Designing a minibinder for a dehydratase from Anaerolineaceae

A binder at this site must cover a surface of mixed chemistry, formed mostly by strands, where nonpolar side chains lie among charged groups and asparagines. Burying nonpolar surface is generally favorable, but polar groups that lose their water need new partners. The target is 4a-hydroxytetrahydrobiopterin dehydratase from Anaerolineaceae, possibly a single domain of it, and the binder is an 84-residue helical minibinder.

Target sequence: MSQWERVENVPFNDPKEGYLKTLTILPGLGMEIWKTREIANLILARKNMGDHSIQCNIMFNFNNTVSISMDSEVDDERTLDELASKILAAISG

Starting binder sequence: MSEEEREELIALARAAKLLLRRGDDEDVDKIIKRHLKYFPDHYDEFFEIMDKYVEDPEAKRRLARIIRRVLRELEEEEEEEEEE

Predicted complex (target, then binder):
């Protein structure tokens, strides 16, 4: 079991803006959104790796940050960091 | 509660843990208040999950103070809505 979790700064004063943008970004990164909670600006997604998936939780906070958590039973932390970095780059771009 | 709802609470708890670690307690207050206001039926499960994921004893004490404050605020808001 490997975990990756961070709070990172984002260029959104309104967390709903980050939430809505992320909904459009994740599919292009090969991720399936399986649960959203708009009132909490929360997205639950997974990346299908074939024989397993990476679970990913993304929540936009009220202080211009995003909380990202990732879990995998198989992938190492470097792989999780690479995926998270792609997500963060796309969110901020 | 459904598995999806449990995963949502876990995600909130993990976010709160990270925010408490950063000292962003005001943001944790907002997250908890908003969640409890809109999903009041799972208080015990919510607090159980938060306690599990916020492992640091100092963070647990700050979280407990935040929860007590939020619950009082929500009770006051409900009483105001029920005034004659």
């Amino acid at each position: 079991m490997s975990q990756w979790e961070r709070v990172e700064n984002v260029p959104f004063n309104d967390p709903k803006e980050g939430y809505l943008k992320t909904l459009t970004i994740l599919p292009g990164l090969g991720m399936e959104i399986w649960k959203t909670r708009e009132i909490a600006n929360l997205i639950l997604a997974r990346k299908n790796m074939g024989d397993h998936s990476i679970q990913c939780n993304i929540m936009f906070n009220f202080n211009n940050t995003v909380s990202i958590s990732m879990d995998s039973e198989v992938d190492d932390e470097r792989t999780l960091d690479e995926l998270a970095s792609k997500i963060l780059a796309a969110i901020s771009g | 509660m459904s598995e999806e709802e449990r995963e949502e609470l876990i995600a909130l708890a993990r976010a709160a843990k990270l925010l408490l670690r950063r000292g962003d307690d005001e943001d944790v207050d907002k997250i908890i208040k908003r969640h409890l206001k809109y999903f009041p039926d799972h208080y015990d499960e919510f607090f159980e999950i938060m306690d599990k994921y916020v492992e640091d004893p100092e963070a647990k004490r700050r979280l407990a103070r935040i929860i007590r404050r939020v619950l009082r605020e929500l009770e006051e808001e409900e009483e105001e809505e029920e005034e004659e």

All structures and outcomes here are computed rather than measured, and real binding may differ. Each variant makes a substitution in the parent, meaning the best binder so far, beginning with the starting design.

If asparagine goes into the binder in place of Ala11, is the complex more or less stable?

Prediction: Much less stable. Ala11, in the binder's first helix, rests against the target's Leu42 and Asn57, whereas the variant cannot be placed reliably on the target. A pocket that suits a methyl group may have no room for a larger, polar amide.

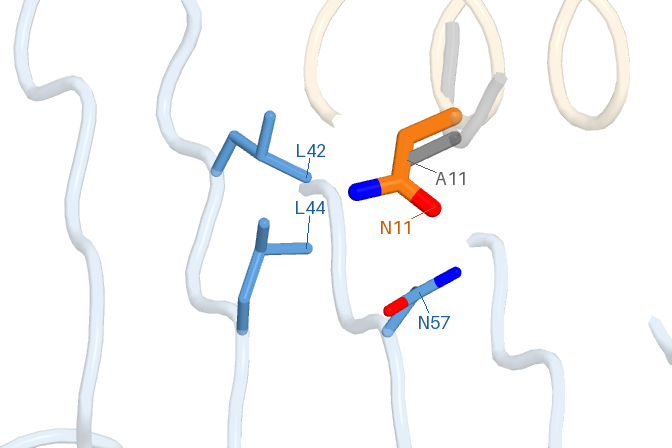
Asparagine (new side chain, orange) in place of Ala11 (old, gray), laid onto the parent's pose, with target Leu42, Leu44 and Asn57 in blue. Throughout, dashed lines are the polar contacts of just the one model drawn; a bond that most other predictions lack is treated as absent in the text.

What is tyrosine in place of Leu18 likely to do to binding?

Prediction: Likely diminish it greatly. Leu18, also in the first helix, lies across the target's Glu5, Arg6 and Val7. With tyrosine, no dependable arrangement of the two proteins emerges, perhaps because the long, rigid ring cannot settle against that strand.

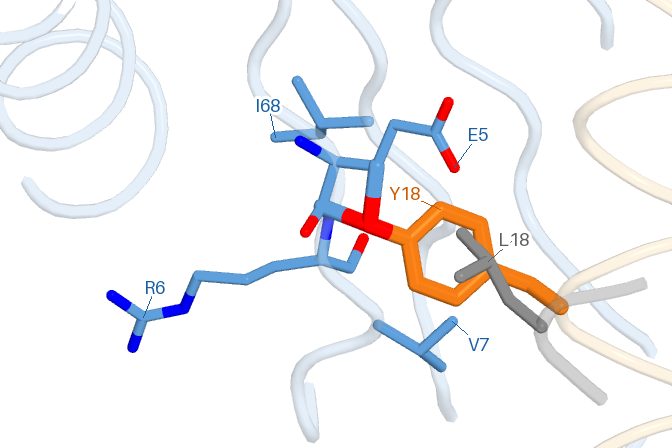
Tyrosine in place of Leu18, with target Glu5, Arg6, Val7 and Ile68.

How would you describe the impact on binding of glutamine in place of Arg22?

Prediction: Strongly negative, most likely. In the parent, this first-helix arginine leans on the target's Val7, but the variant's position on the target is uncertain. Arginine has a nonpolar stem beneath its charged tip, and the shorter, neutral glutamine may be unable to reproduce its contact.

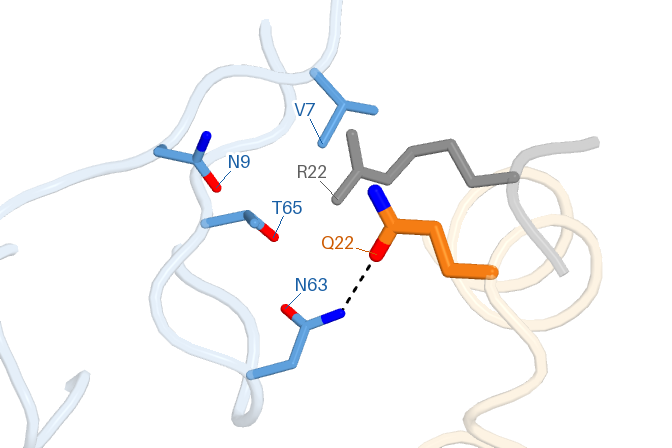
Glutamine in place of Arg22, with target Val7, Asn9, Asn63 and Thr65.

With asparagine in place of Leu18, would the complex be more or less stable?

Prediction: Far less stable. Leucine's fit against target Glu5, Arg6 and Val7 gives way to a poorly defined complex. Asparagine is close to leucine in size but polar, so this result and the tyrosine result together suggest that both nonpolar character and shape matter here.

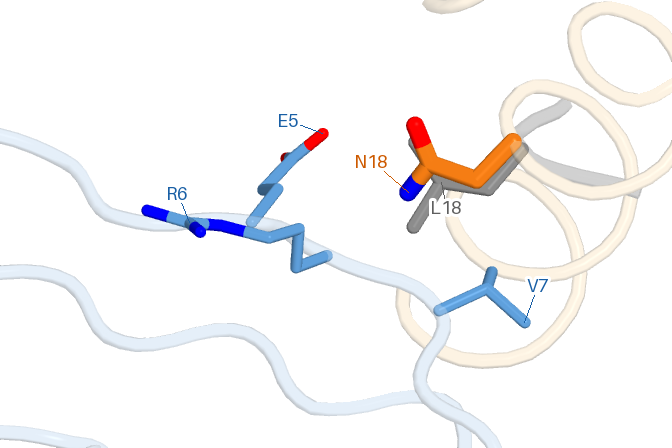
Asparagine in place of Leu18, with target Glu5, Arg6 and Val7.

What is lysine in place of Arg22 likely to do to binding?

Prediction: Likely diminish it. Where arginine sits against target Val7, lysine only grazes Val7, Asn9 and Thr65, and a new contact between binder Ala15 and target Met59 does not make up the difference. The setback is smaller than with glutamine, suggesting that a long, positive side chain preserves part of arginine's contribution.

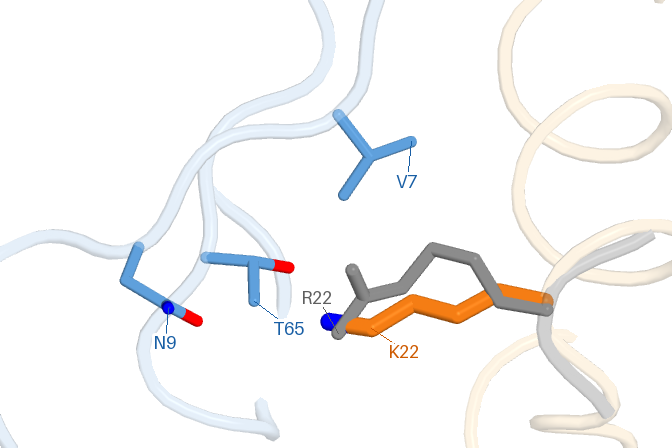
Lysine in place of Arg22, with target Val7, Asn9 and Thr65.

What impact on binding would you expect from glutamine in place of Phe39?

Prediction: Negative, most likely. From a binder loop, Phe39 presses against the target's Arg37 and Ile39, while glutamine merely brushes Arg37. Binder Arg34 also loses its packing against target Ile39, although binder Ala15 gains contact with target Met59. The broad ring probably covers this patch better than a flexible amide can.

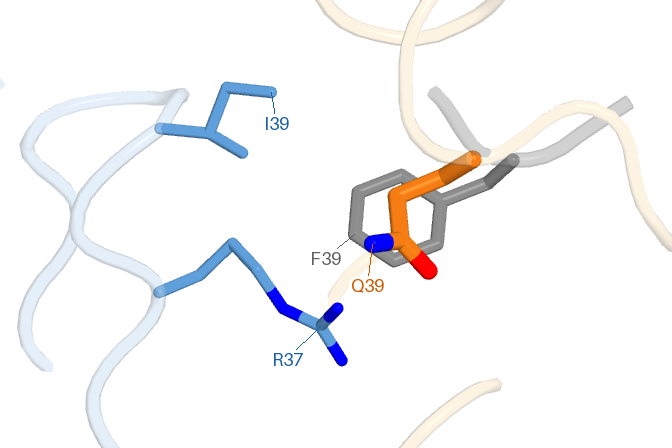
Glutamine in place of Phe39, with target Arg37 and Ile39.

Would tyrosine in place of Arg34 make the complex more or less stable?

Prediction: Much less stable. Arg34, in the second helix, hydrogen bonds to the backbone of target Ile39 and lies against both Ile39 and Phe62. Tyrosine touches target Ile39 and Ala40 but gives up the hydrogen bond and the Phe62 contact. The losses spread: binder Ala11 leaves target Leu42, binder Ile31 leaves target Phe62, and binder Asp27 loses its hydrogen bond to the backbone of target Asn63. The stiff ring may shift how both helices sit.

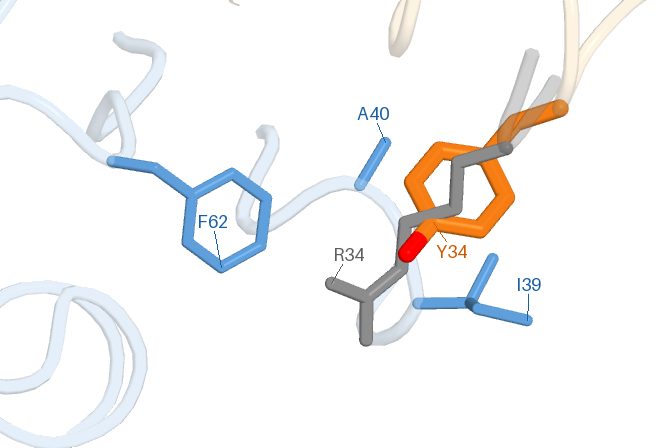
Tyrosine in place of Arg34, with target Ile39, Ala40 and Phe62.

What is lysine in place of Tyr43 likely to do to binding?

Prediction: Likely enhance it. Neither side chain at this third-helix position makes lasting contact with the target, and binder Asp27 and Ile31 actually lose their packing against target Phe62. The contacts do not explain the gain. This variant becomes the parent, so Lys43 is carried forward.

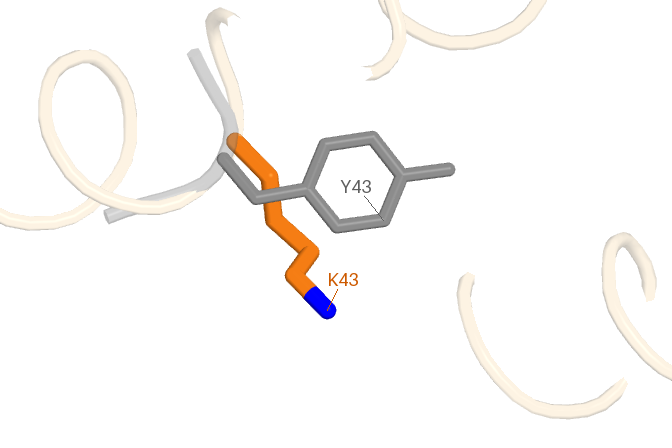
Lysine in place of Tyr43, with no target residue near enough to be drawn.

How would you describe the impact on binding of glutamate in place of Arg22?

Prediction: Strongly negative, most likely. The parent's arginine still meets target Val7, while the variant finds no convincing placement. Glutamate shortens the side chain and reverses its charge, and the result fits the apparent preference here for length and positive charge.

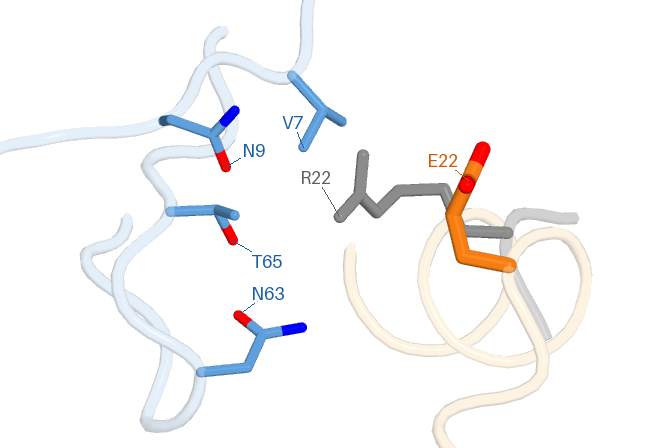
Glutamate in place of Arg22, with target Val7, Asn9, Asn63 and Thr65.

With Lys43 now present, does asparagine in place of Ala11 make the complex more or less stable?

Prediction: Far less stable, as before. Alanine nestles against target Leu42 and Asn57, and asparagine again leaves the binder's position unresolved. The same result in two parents supports the idea that this spot needs a small side chain.

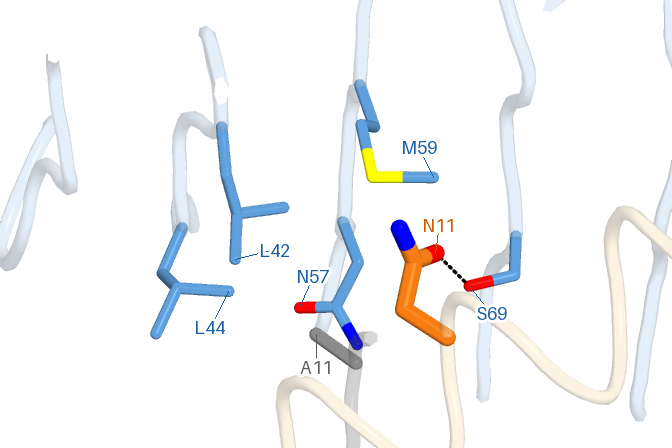
Asparagine in place of Ala11, with target Leu42, Leu44, Asn57, Met59 and Ser69.

What is glutamine in place of Asp24 likely to do to binding?

Prediction: Likely diminish it sharply. Asp24, in the loop between the first two helices, hydrogen bonds to the target's Asn63. Glutamine loses that bond and only skims target Phe62, Asn63 and Thr65. Although glutamine can form hydrogen bonds, its extra length and lack of charge may make it a poor partner here.

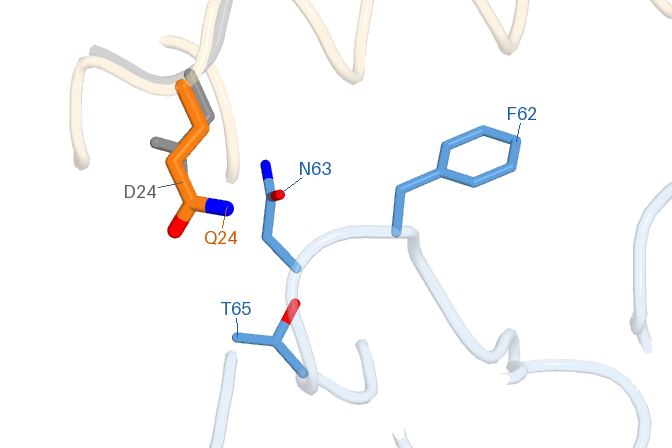
Glutamine in place of Asp24, with target Phe62, Asn63 and Thr65.

What impact on binding would you expect from glycine in place of Asp27?

Prediction: Very negative, most likely. Asp27, in the second helix, both touches and hydrogen bonds to target Asn63. Glycine has no side chain and keeps no consistent contact. Its flexibility may also loosen the helix.

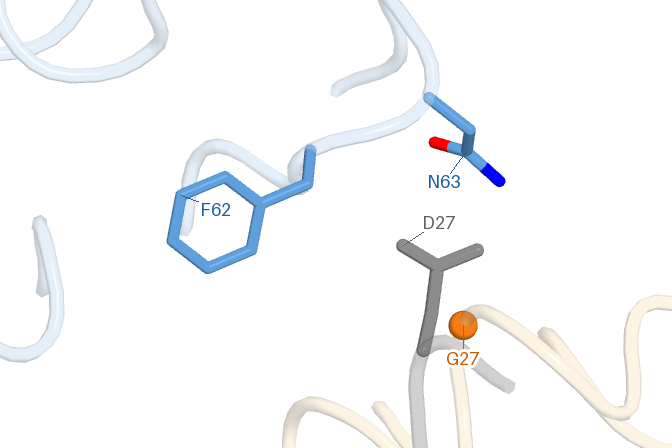
Glycine in place of Asp27, with target Phe62 and Asn63.

If valine goes in place of Lys30, is the complex more or less stable?

Prediction: Less stable. Both side chains reach target Phe62 from the second helix, but elsewhere a salt bridge between binder Arg21 and target Glu5 disappears. The local contacts give no clear cause. Valine, short and branched near the backbone, may suit the helix and the target's ring less well than a long chain does.

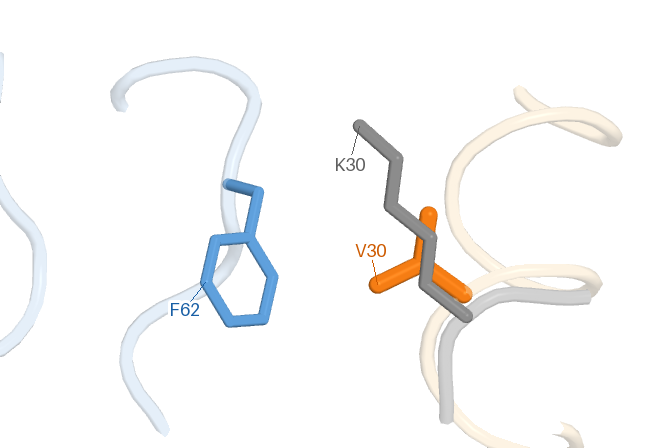
Valine in place of Lys30, with target Phe62.

What is phenylalanine in place of Leu18 likely to do to binding?

Prediction: Likely diminish it greatly. Leucine contacts target Glu5 and Val7 in this parent, whereas the variant has no trustworthy bound arrangement. Phenylalanine lacks tyrosine's hydroxyl yet also fares badly, which points to the bulk or flat shape of the ring as the problem.

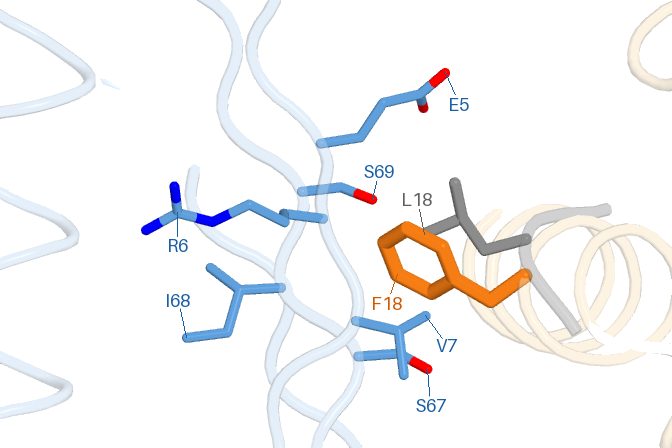
Phenylalanine in place of Leu18, laid onto the parent's pose, with target Glu5, Arg6, Val7, Ser67, Ile68 and Ser69.

How would you describe the impact on binding of proline in place of Lys17?

Prediction: Strongly negative, most likely. Lys17 forms a salt bridge with target Glu5, and with proline it is unclear where the binder sits. Proline removes the charge and, lacking a backbone amide hydrogen, may distort the first helix. This variant cannot separate the two effects.

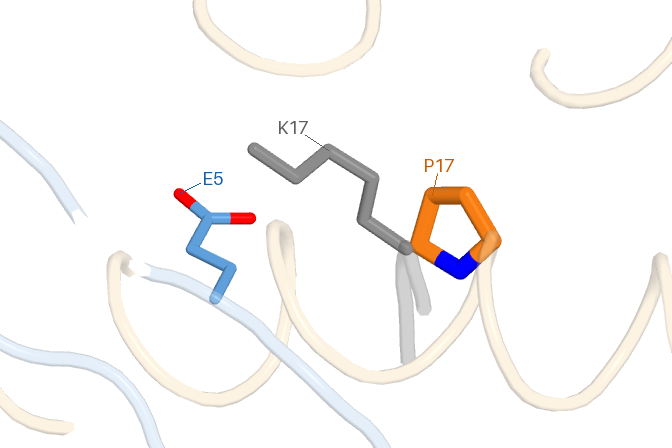
Proline in place of Lys17, with target Glu5.

Would arginine in place of Lys30 make the complex more or less stable?

Prediction: About equally stable. Arginine lies against target Phe62 as lysine does, and binder Glu8 picks up a contact with target Lys35. Either long, positive side chain appears to serve better than valine. The parent keeps Lys30.

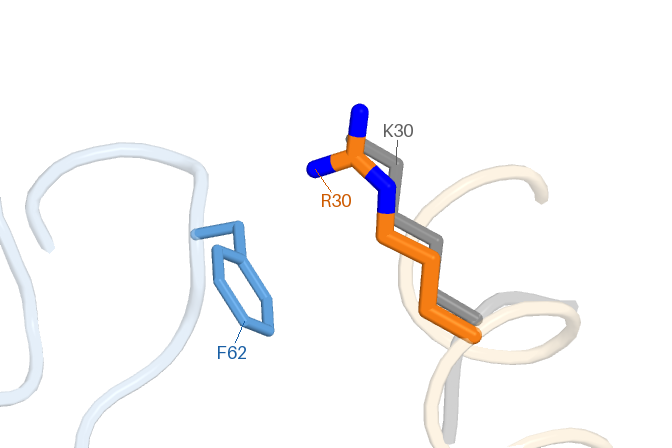
Arginine in place of Lys30, with target Phe62.

What is isoleucine in place of Leu12 likely to do to binding?

Prediction: Likely enhance it. Leucine, in the first helix, touches target Leu42 and Met59, while isoleucine keeps only Met59. Earlier in that helix, however, binder Glu4 and Glu8 gain salt bridges to target Lys35, and Glu8 also packs against it. The different branching may let the helix settle where these charges can pair. Ile12 is kept.

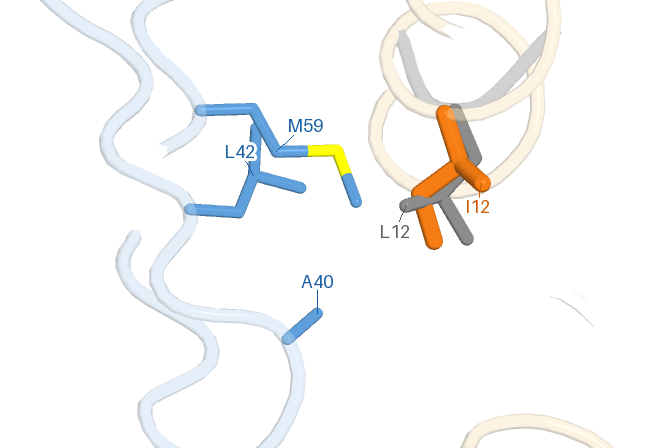
Isoleucine in place of Leu12, with target Ala40, Leu42 and Met59.

The best design overall has isoleucine in place of Leu12 and lysine in place of Tyr43. Its interface is modelled with confidence, and it is predicted to be far better than the starting design.

Final binder sequence: MSEEEREELIAIARAAKLLLRRGDDEDVDKIIKRHLKYFPDHKDEFFEIMDKYVEDPEAKRRLARIIRRVLRELEEEEEEEEEE

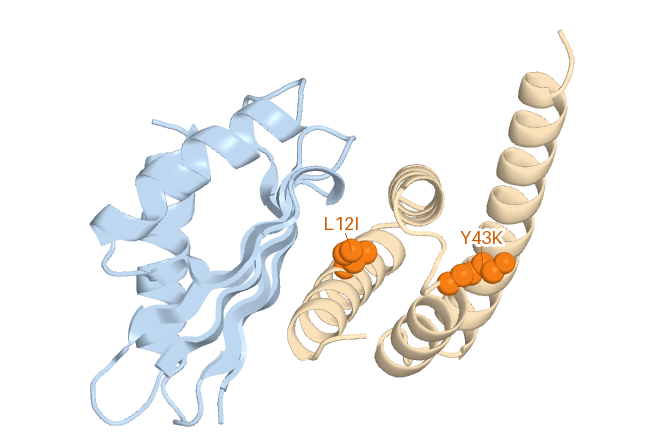
The whole final complex, with the target pale blue, the binder pale orange, and binder Ile12 and Lys43 as orange spheres.

For this target, the predictions favor a first helix with closely fitting aliphatic side chains: small Ala11 against target Leu42 and Asn57, Ile12 and Ala15 against target Met59, and Leu18 and Leu19 around target Val7. Complementary charges surround them. Binder Glu4 and Glu8 pair with target Lys35, and Glu8 also with target Arg37, while binder Arg14 and Lys17 pair with target Glu5, and Arg14 also with target Asp71. At binder position 22, arginine is preferred to every alternative tried.

Beyond that helix, they favor aspartates at binder positions 24 and 27 to hydrogen bond with the target loop holding Phe62 and Asn63, and lysine or arginine at binder position 30 to join Ile31 against target Phe62. Around target Ile39, they favor binder Arg34, with its bond to the target backbone, and the ring of binder Phe39. Away from the interface, lysine is preferred to tyrosine at binder position 43, for no evident reason.

The predicted choices to avoid in the binder are asparagine at 11, proline at 17, an aromatic ring or asparagine at 18, a shorter side chain at 22, valine at 30, glutamine at 39, and substitutions that give up the hydrogen bonds made by positions 24, 27 and 34.